The starting design is a 113-residue nanobody (VHH) modeled against a bacterial NusG-like N-terminal domain-containing protein.

Target sequence: MSEQVHGTAAFAWYALRTKHQHEKSVTNVLAEKGFEVLCPTYAEVHRWKDRKKEVTLPLFPGYLFFANGLERKVDLLSTPGVCAIVSFGNTPALVPQSEIEAIQLAMLSSRVMGPHPFLKEGDRVRLRSGPLAGIEGILQKRKDGYRLVLSIELLGRSVAVEVEQSDIHRGLN

Starting design: QVQLQESGGGLVQPGGSLRLSCAASGTNFVVYVTGWYRQAPGKERELVASITKQGNTNYAESVEGRFTISRDNVKNTLYLQMNSLKPEDTAMYYCRDVQYSSWGQGTQVTVSS

Here is the predicted structure of the unmutated complex.
Amino acid sequence: MSEQVHGTAAFAWYALRTKHQHEKSVTNVLAEKGFEVLCPTYAEVHRWKDRKKEVTLPLFPGYLFFANGLERKVDLLSTPGVCAIVSFGNTPALVPQSEIEAIQLAMLSSRVMGPHPFLKEGDRVRLRSGPLAGIEGILQKRKDGYRLVLSIELLGRSVAVEVEQSDIHRGLN
Amino acid sequence: QVQLQESGGGLVQPGGSLRLSCAASGTNFVVYVTGWYRQAPGKERELVASITKQGNTNYAESVEGRFTISRDNVKNTLYLQMNSLKPEDTAMYYCRDVQYSSWGQGTQVTVSS
Repeated sequence: MSEQVHGTAAFAWYALRTKHQHEKSVTNVLAEKGFEVLCPTYAEVHRWKDRKKEVTLPLFPGYLFFANGLERKVDLLSTPGVCAIVSFGNTPALVPQSEIEAIQLAMLSSRVMGPHPFLKEGDRVRLRSGPLAGIEGILQKRKDGYRLVLSIELLGRSVAVEVEQSDIHRGLN
Repeated sequence: QVQLQESGGGLVQPGGSLRLSCAASGTNFVVYVTGWYRQAPGKERELVASITKQGNTNYAESVEGRFTISRDNVKNTLYLQMNSLKPEDTAMYYCRDVQYSSWGQGTQVTVSS
């Protein structure tokens, strides 16, 4: 089968804790240093009377994710705004690749997204069609539509992405 | 800042093929989830295909089986191979990365006899 699942250091995801409101700046600095980093974001519209403006906010305030780079741990931790590598004791904790990929695909979908209280249990589904096909999450029916809740279990954090009924096919097959 | 440049569009007949390219430039090459979008006249921009650095792909239903997204991590280039083109594929095509939301100028694909 594919060699891509052999577990090389090139595909290990971790989380960094950052100073309050430093997520974007830390992401930019680490990216310039050559780290593989991801700061998931969503758009929010300003509610001023005379104009609308879209503001980009972090989906996981106080956190960002990085792939590999533990051999450069001192460089990571010395970056202004970095507080810690999220760890179990002294061992950096892995974030499952499937959780990261779900967030990444949701961001590309252009669907409305936002933070959601951590949700561990519920109606778990896999989307069958649309820009989010193949993503698993917990489905919530709301009065004006559906949301899929995606979680990063390590952090106890979730996000919601709006989905259409046509994206959903009942039952995983 | 990362800048994405699309190329490879053109005029083709129905049933033809084109290969679009998206090159990243700038001082920063941390570009790991990318997608191709298209915008037909009078329509909203839609995601056509996406690929992660690990090679996992996703396709819009309207193009599945006809389009193939791929990436060359050495050249830092994203490709969209478009086969069996139809008039409804006519659109301006754009590439985008999740971390850098600027849109480029795009590349025009026109499918007509």

Numbering is sequential along each chain and follows no antibody scheme. All structures and effects on binding here are computed estimates, untested by experiment.

The binder spans two target surfaces. On the helical one, its V33 (CDR1), L47 (framework) and V98 (CDR3) gather around target L108, whose backbone hydrogen-bonds to binder Y37. On the strand side, binder Y32 (CDR1) and K53 (CDR2) meet target E36. This design is the current lead until another beats it.

## Design 1: positions 56 and 98

The edits are N to F at position 56 in CDR2 and V to L at position 98. The asparagine hydrogen-bonds to target E101, and the valine rests against target M107 and L108.

Applied to this binder, the pair is predicted to be about neutral for binding, and is not kept. F56 contacts target E101 and L105, while L98 adds target L38 and Q104. Extra packing may merely offset the lost hydrogen bond.

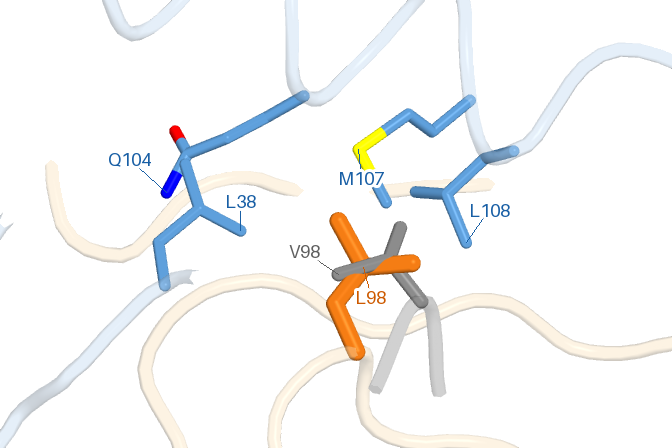
V to L at position 98, with the old side chain gray, the new one orange, and target L38, Q104, M107 and L108 blue. The close-ups each come from a single predicted structure, whose polar contacts are dashed; the description keeps to bonds found in a majority of the models.

## Design 2: position 53

K to G at position 53 removes a side chain that forms a salt bridge with target E36.

Placed in the current lead, this edit shifts predicted binding very favorably, making this design the new lead. The binder repositions, and the G53 backbone hydrogen-bonds to target E101. Binder V31, Y32 and V33 gain contacts with target W13, V37 and E101, respectively, while binder N56 and Q99 let go of target E101 and L38. Removing the long lysine probably permits a fit worth more than the salt bridge.

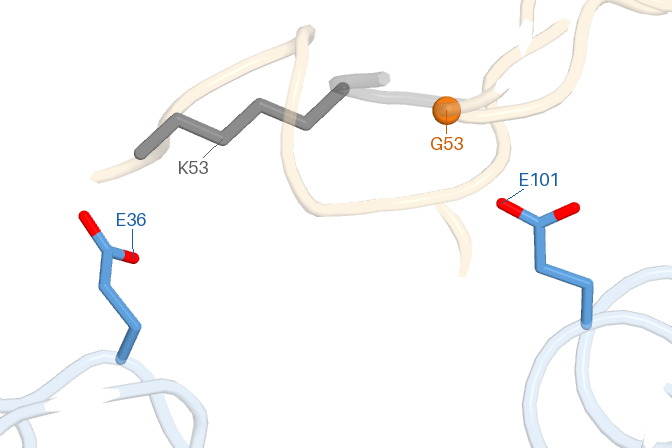
K to G at position 53, with target E36 and E101.

## Design 3: positions 28 and 32

CDR1 receives N to I at position 28 and Y to F at position 32. The asparagine grazes target E36, while the tyrosine hydrogen-bonds to target E36 and the backbone of target V37.

The prediction is impaired binding, so the lead stands. I28 remains peripheral. F32 lies against target V37 and L38 without either hydrogen bond, although binder Q99 gains one to the target C39 backbone. Both edits remove polar groups near a glutamate, but the contacts do not establish which is responsible.

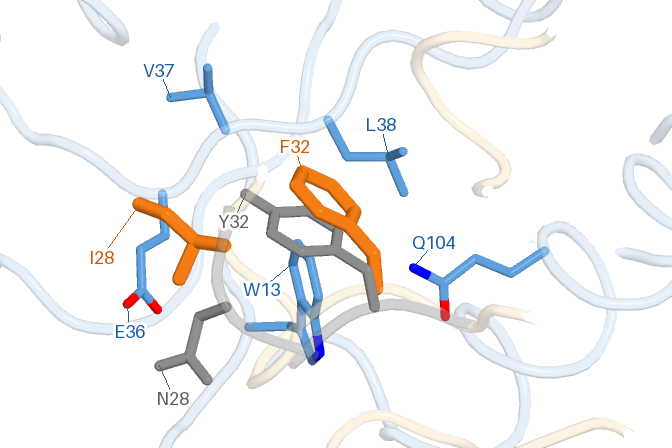
Y to F at position 32 and N to I at position 28, with target E36, V37 and L38.

## Design 4: positions 31 and 34

Next come V to F at position 31 and T to W at position 34, both in CDR1. The valine touches target W13 and E36, and the threonine skims target L108.

Versus the current lead, this design is predicted to bind about equally well, and is set aside. F31 contacts target F11, E36 and A67, W34 stays marginal, and binder Y32 loses its packing with target V37. The added bulk seems only to exchange contacts.

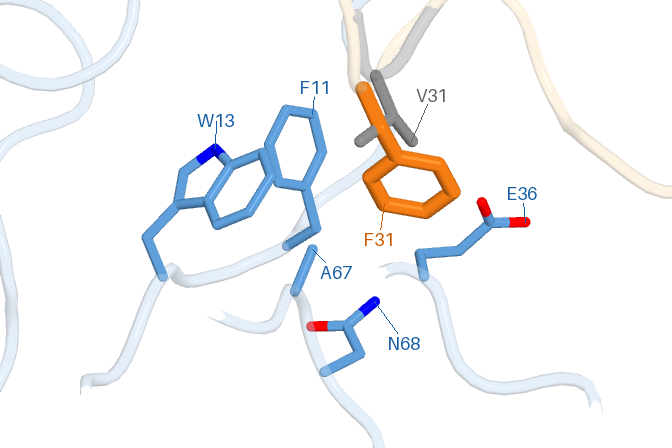
V to F at position 31, with target F11, W13, E36 and A67.

## Design 5: position 35

G to N at position 35 adds a side chain where CDR1 just reaches target L108.

Against the current lead, this edit likely loses on modeled binding by a wide margin, and is dropped. No reliable pose emerges, so new contacts cannot be assigned. Perhaps the asparagine crowds the interface or disturbs the nanobody's own packing.

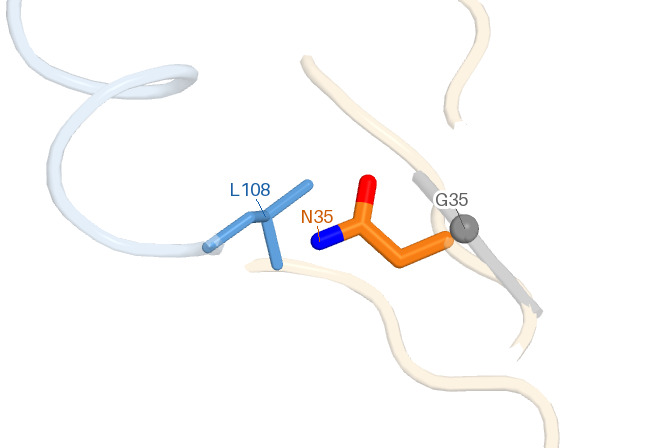
G to N at position 35, laid onto the earlier design's pose, with target L108.

## Design 6: position 33

V to I at position 33 enlarges a residue nestled among target E101, Q104, L105 and L108, with its backbone hydrogen-bonded to that glutamine.

One would expect this variant to bind more weakly than the current lead, which stays. I33 keeps the same partners, and binder N28 and V30 even gain contacts. These changes do not explain the loss, though a larger side chain may fit less comfortably against the helix.

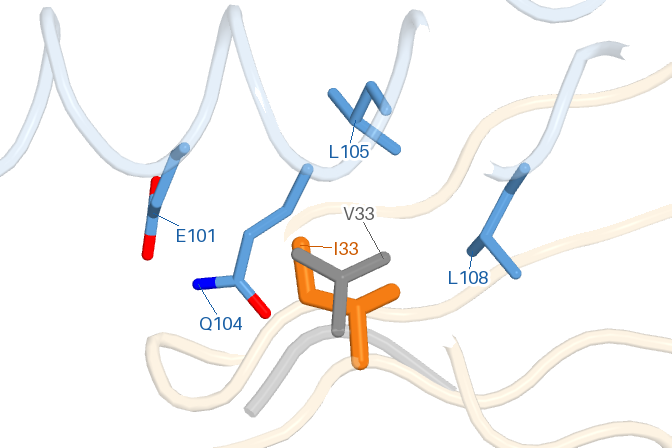
V to I at position 33, with target E101, Q104, L105 and L108.

## Design 7: position 100

Y to L at position 100 replaces a CDR3 residue with no lasting hold on the target.

The edit is predicted to be roughly neutral for binding, and is not retained. L100 also makes no consistent contact, which probably explains the tie, although binder V30 now touches target F11.

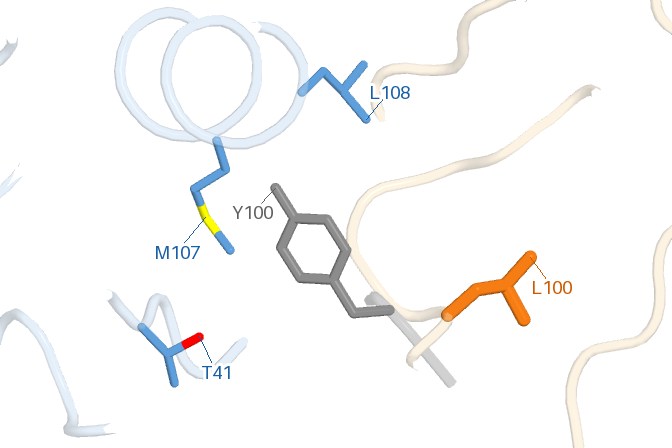
Y to L at position 100, with target T41, M107 and L108.

## Design 8: positions 50 and 100

S to D at position 50 in CDR2 accompanies Y to W at position 100. The serine brushes target L105 and L108, and the tyrosine has no regular partner.

Placed in the current lead, the pair leaves predicted binding about where it was, so neither carries forward. D50 meets target L105, and W100 reaches target T27, A31 and V37. The broader interface may be offset by the cost of placing a charge against leucine.

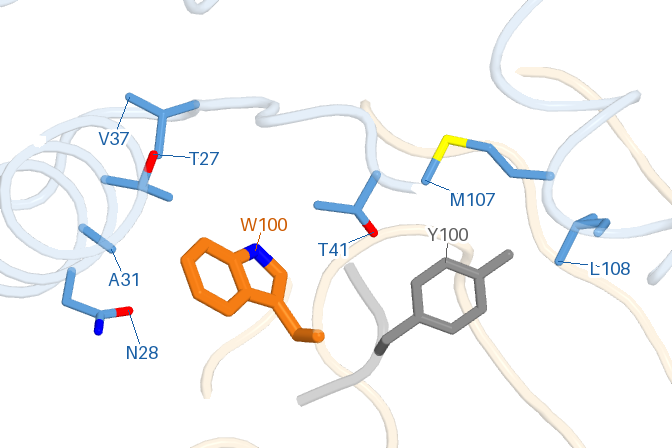
Y to W at position 100, with target T27, A31 and V37.

## Design 9: positions 33 and 54

The edits are V to A at position 33 and Q to S at position 54 in CDR2. The valine contacts target E101, Q104, L105 and L108. The glutamine lies against target Q97 and E101, bonding to the latter through its backbone.

The model's answer is improved binding, and this becomes the current lead. A33 keeps only its packing and backbone bond with target Q104, while S54 adds a side-chain hydrogen bond to target E101. Binder N28 now bonds to target E36, and the binder V31 backbone to target Q104. Smaller side chains may let the loops settle closer, but neither edit can be credited alone.

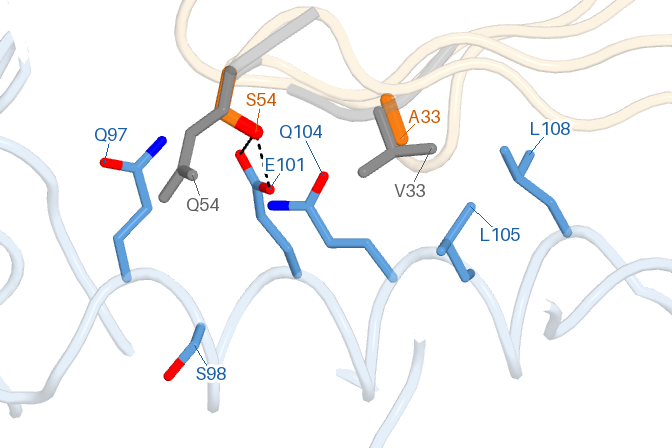
V to A at position 33 and Q to S at position 54, with target Q97, E101, Q104 and L108.

## Design 10: position 32

Y to L at position 32 removes the tyrosine that touches and hydrogen-bonds to target E36 and V37.

Versus the current lead, predicted binding is about equal, and the tyrosine stays. L32 contacts target L38 instead, while binder Q99 bonds to the backbones of target V37 and C39, possibly compensating for the lost bonds.

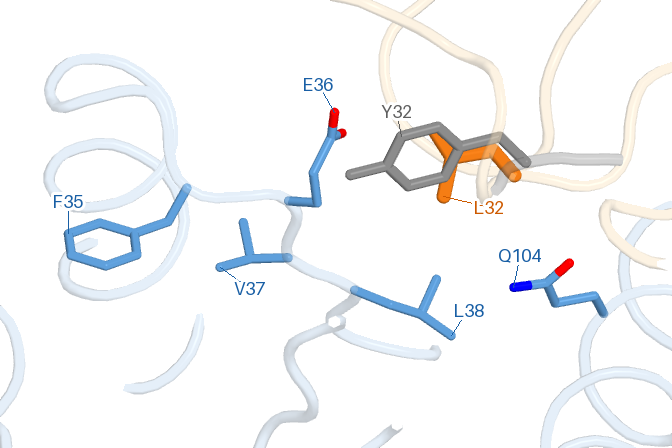
Y to L at position 32, with target E36, V37 and L38.

## Design 11: positions 34 and 53

This design combines T to N at position 34 with G to S at position 53. The threonine grazes target L108, and the glycine backbone bonds to target E101.

Against the current lead, the pair likely ties on computed binding, and is not adopted. N34 remains marginal. S53 preserves the bond to target E101 and adds contacts with target A9 and F11, but binder N28 and V31 lose their hydrogen bonds. Serine appears small enough to fit here.

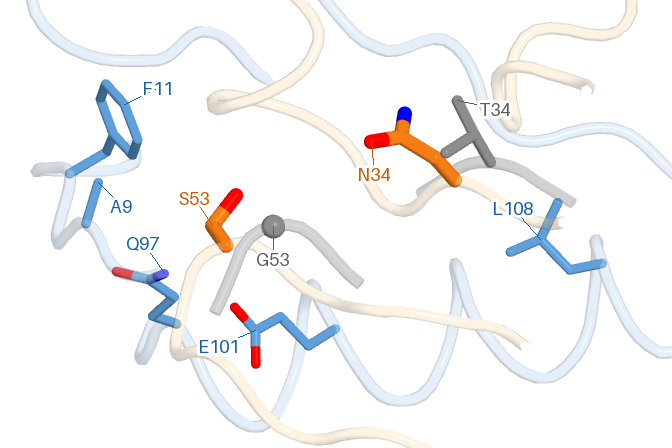
G to S at position 53 and T to N at position 34, with target A9, F11, E101 and L108.

## Design 12: position 97

D to W at position 97 alters a CDR3 residue that scarcely meets target L108.

One would expect this variant to bind about as tightly as the current lead, which remains. The pose moves and binder Q99 gains contacts with target L38 and C39, but W97 finds no stable partner, so its bulk probably adds little.

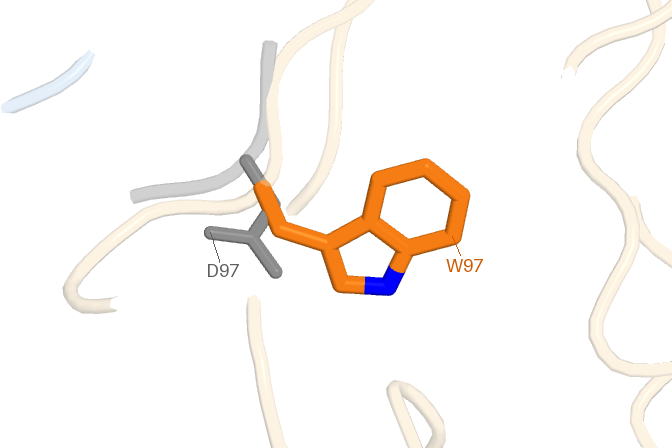
D to W at position 97, with no target residue near enough to draw.

## Design 13: positions 32 and 52

Y to S at position 32 comes with T to K at position 52 in CDR2. The tyrosine engages target E36 and V37. The threonine hydrogen-bonds to target E101 and touches target L105.

Together, the edits are predicted to be highly detrimental to binding, and are discarded. In a shifted pose, S32 only skims target Q104, and K52 touches target E101 without a salt bridge. Binder V31 and A33 both lose their backbone bonds to target Q104. Disrupting this network probably matters, though the two edits cannot be separated.

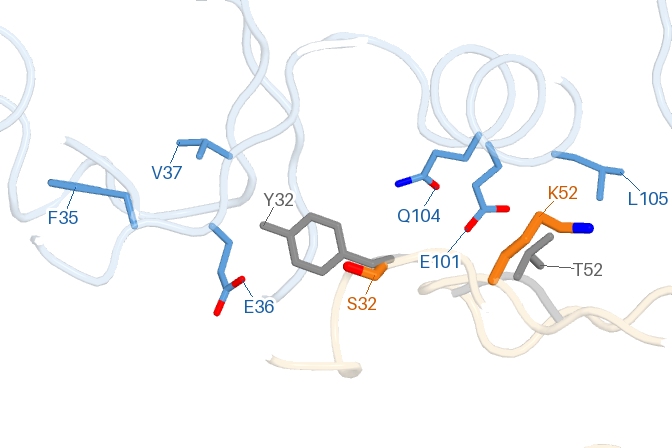
Y to S at position 32 and T to K at position 52, with target E36, V37, E101 and Q104.

## Design 14: position 33

A to P at position 33 changes a residue that rests on target Q104 and bonds to it through the backbone.

Placed in the current lead, proline shifts predicted binding very unfavorably, so alanine stays. P33 still touches target Q104, but the bond disappears, as do those from binder T52 and G53 to target E101. Proline lacks an amide hydrogen and restricts the backbone, which plausibly explains the spreading damage.

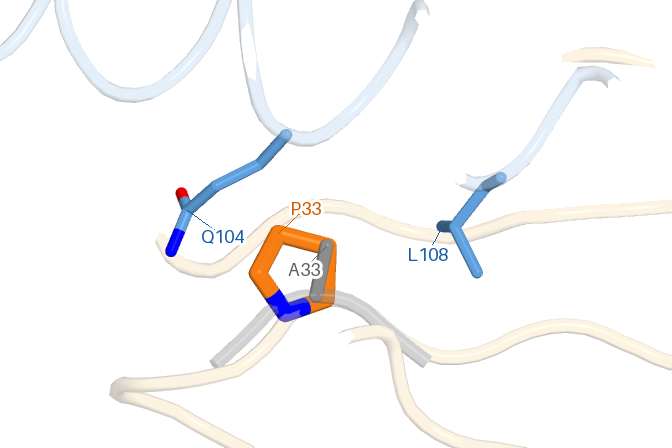
A to P at position 33, with target Q104 and L108.

## Design 15: position 32

Y to H at position 32 puts a smaller polar ring where tyrosine contacts target E36 and V37.

The model returns essentially unaltered binding, and the lead holds. H32 keeps the bond to the target V37 backbone, while binder Q99 engages target L38 and C39, perhaps compensating again.

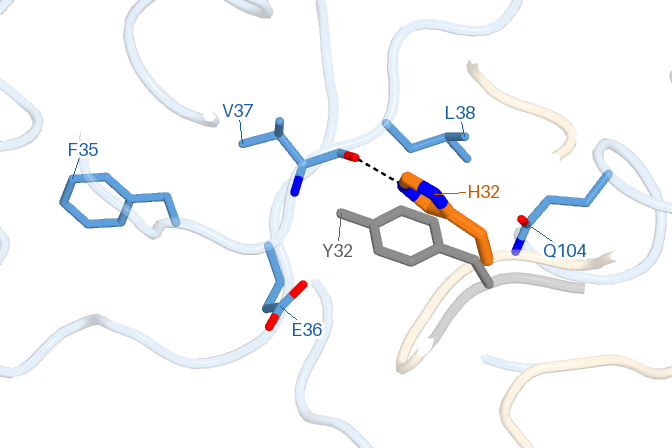
Y to H at position 32, with target E36, V37 and L38.

## Design 16: position 30

V to A at position 30 trims a CDR1 residue in faint contact with target F11.

Versus the current lead, the variant is predicted to bind similarly, and is not kept. A30 grazes target A9 and F11, and binder V31 loses its bond to target Q104. This edge position seems to contribute little.

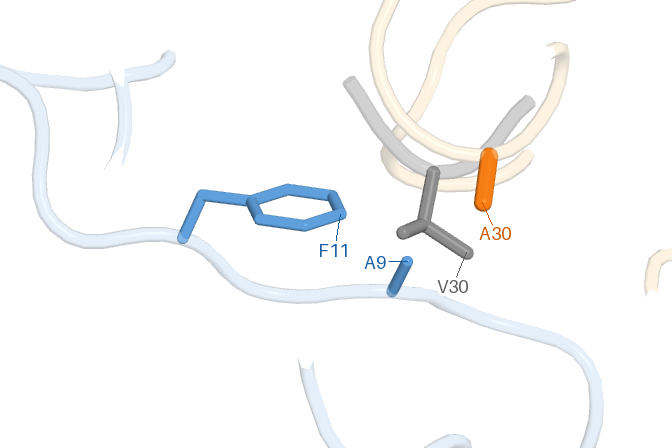
V to A at position 30, with target A9 and F11.

## Design 17: positions 56 and 99

The edits are N to R at position 56 and Q to R at position 99. The asparagine now lacks a consistent partner, and the glutamine brushes target V37.

Against the current lead, the pair likely ties on predicted binding, and is left out. R56 bonds to the target G134 backbone, but binder V31 loses its bond to target Q104. R99 forms no salt bridge with nearby target E36, so the added charge apparently offers little.

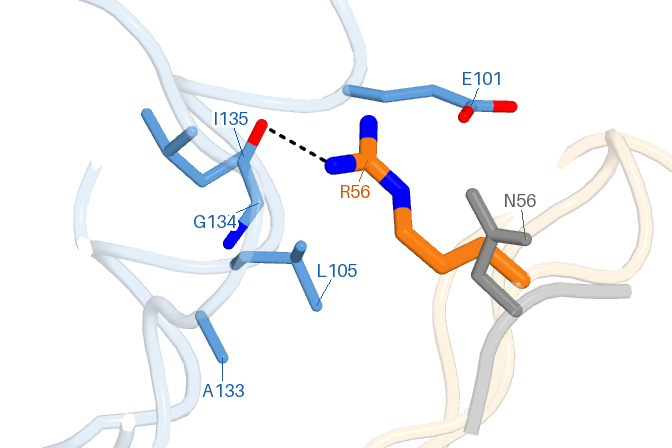
N to R at position 56, with target E101, A133 and G134.

## What this target wants

The best overall is design 9, predicted to bind far better than the start, with a confidently modeled interface. It carries V to A at position 33, K to G at position 53 and Q to S at position 54.

Final design: QVQLQESGGGLVQPGGSLRLSCAASGTNFVVYATGWYRQAPGKERELVASITGSGNTNYAESVEGRFTISRDNVKNTLYLQMNSLKPEDTAMYYCRDVQYSSWGQGTQVTVSS

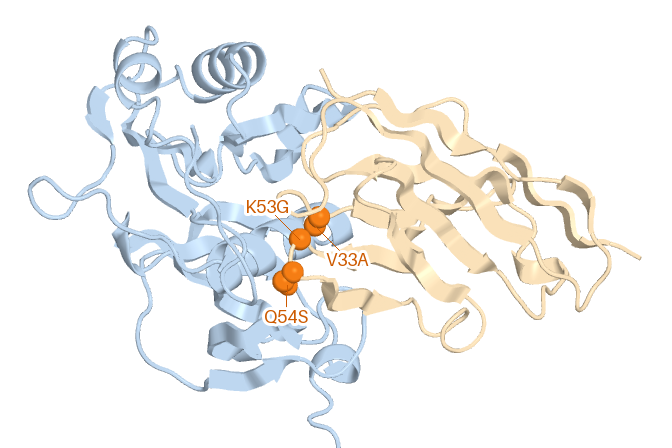
The final complex, with the target pale blue, the binder pale orange and side chains differing from the start as orange spheres.

The predictions favor compact residues that bring hydrogen-bonding groups to the target helix. Binder T52, G53 and S54 converge on target E101, while the backbones of binder V31 and A33 engage target Q104. Position 53 suits glycine and appears to tolerate serine. Alanine at 33 and serine at 54 are supported as a pair.

Around this center, the binder's hydrophobic V98 covers target M107 and L108, and its polar Y37 and N58 bond to the backbones of target L108 and A133. Binder Y32 holds the strand at target E36 and V37, though leucine or histidine serves about equally.

The predictions disfavor lysine at binder position 53, isoleucine or proline at 33, and asparagine at 35. They also disfavor isoleucine at 28 combined with phenylalanine at 32, and serine at 32 combined with lysine at 52. Extra bulk or charge at positions 56, 97, 99 and 100 brings no predicted gain.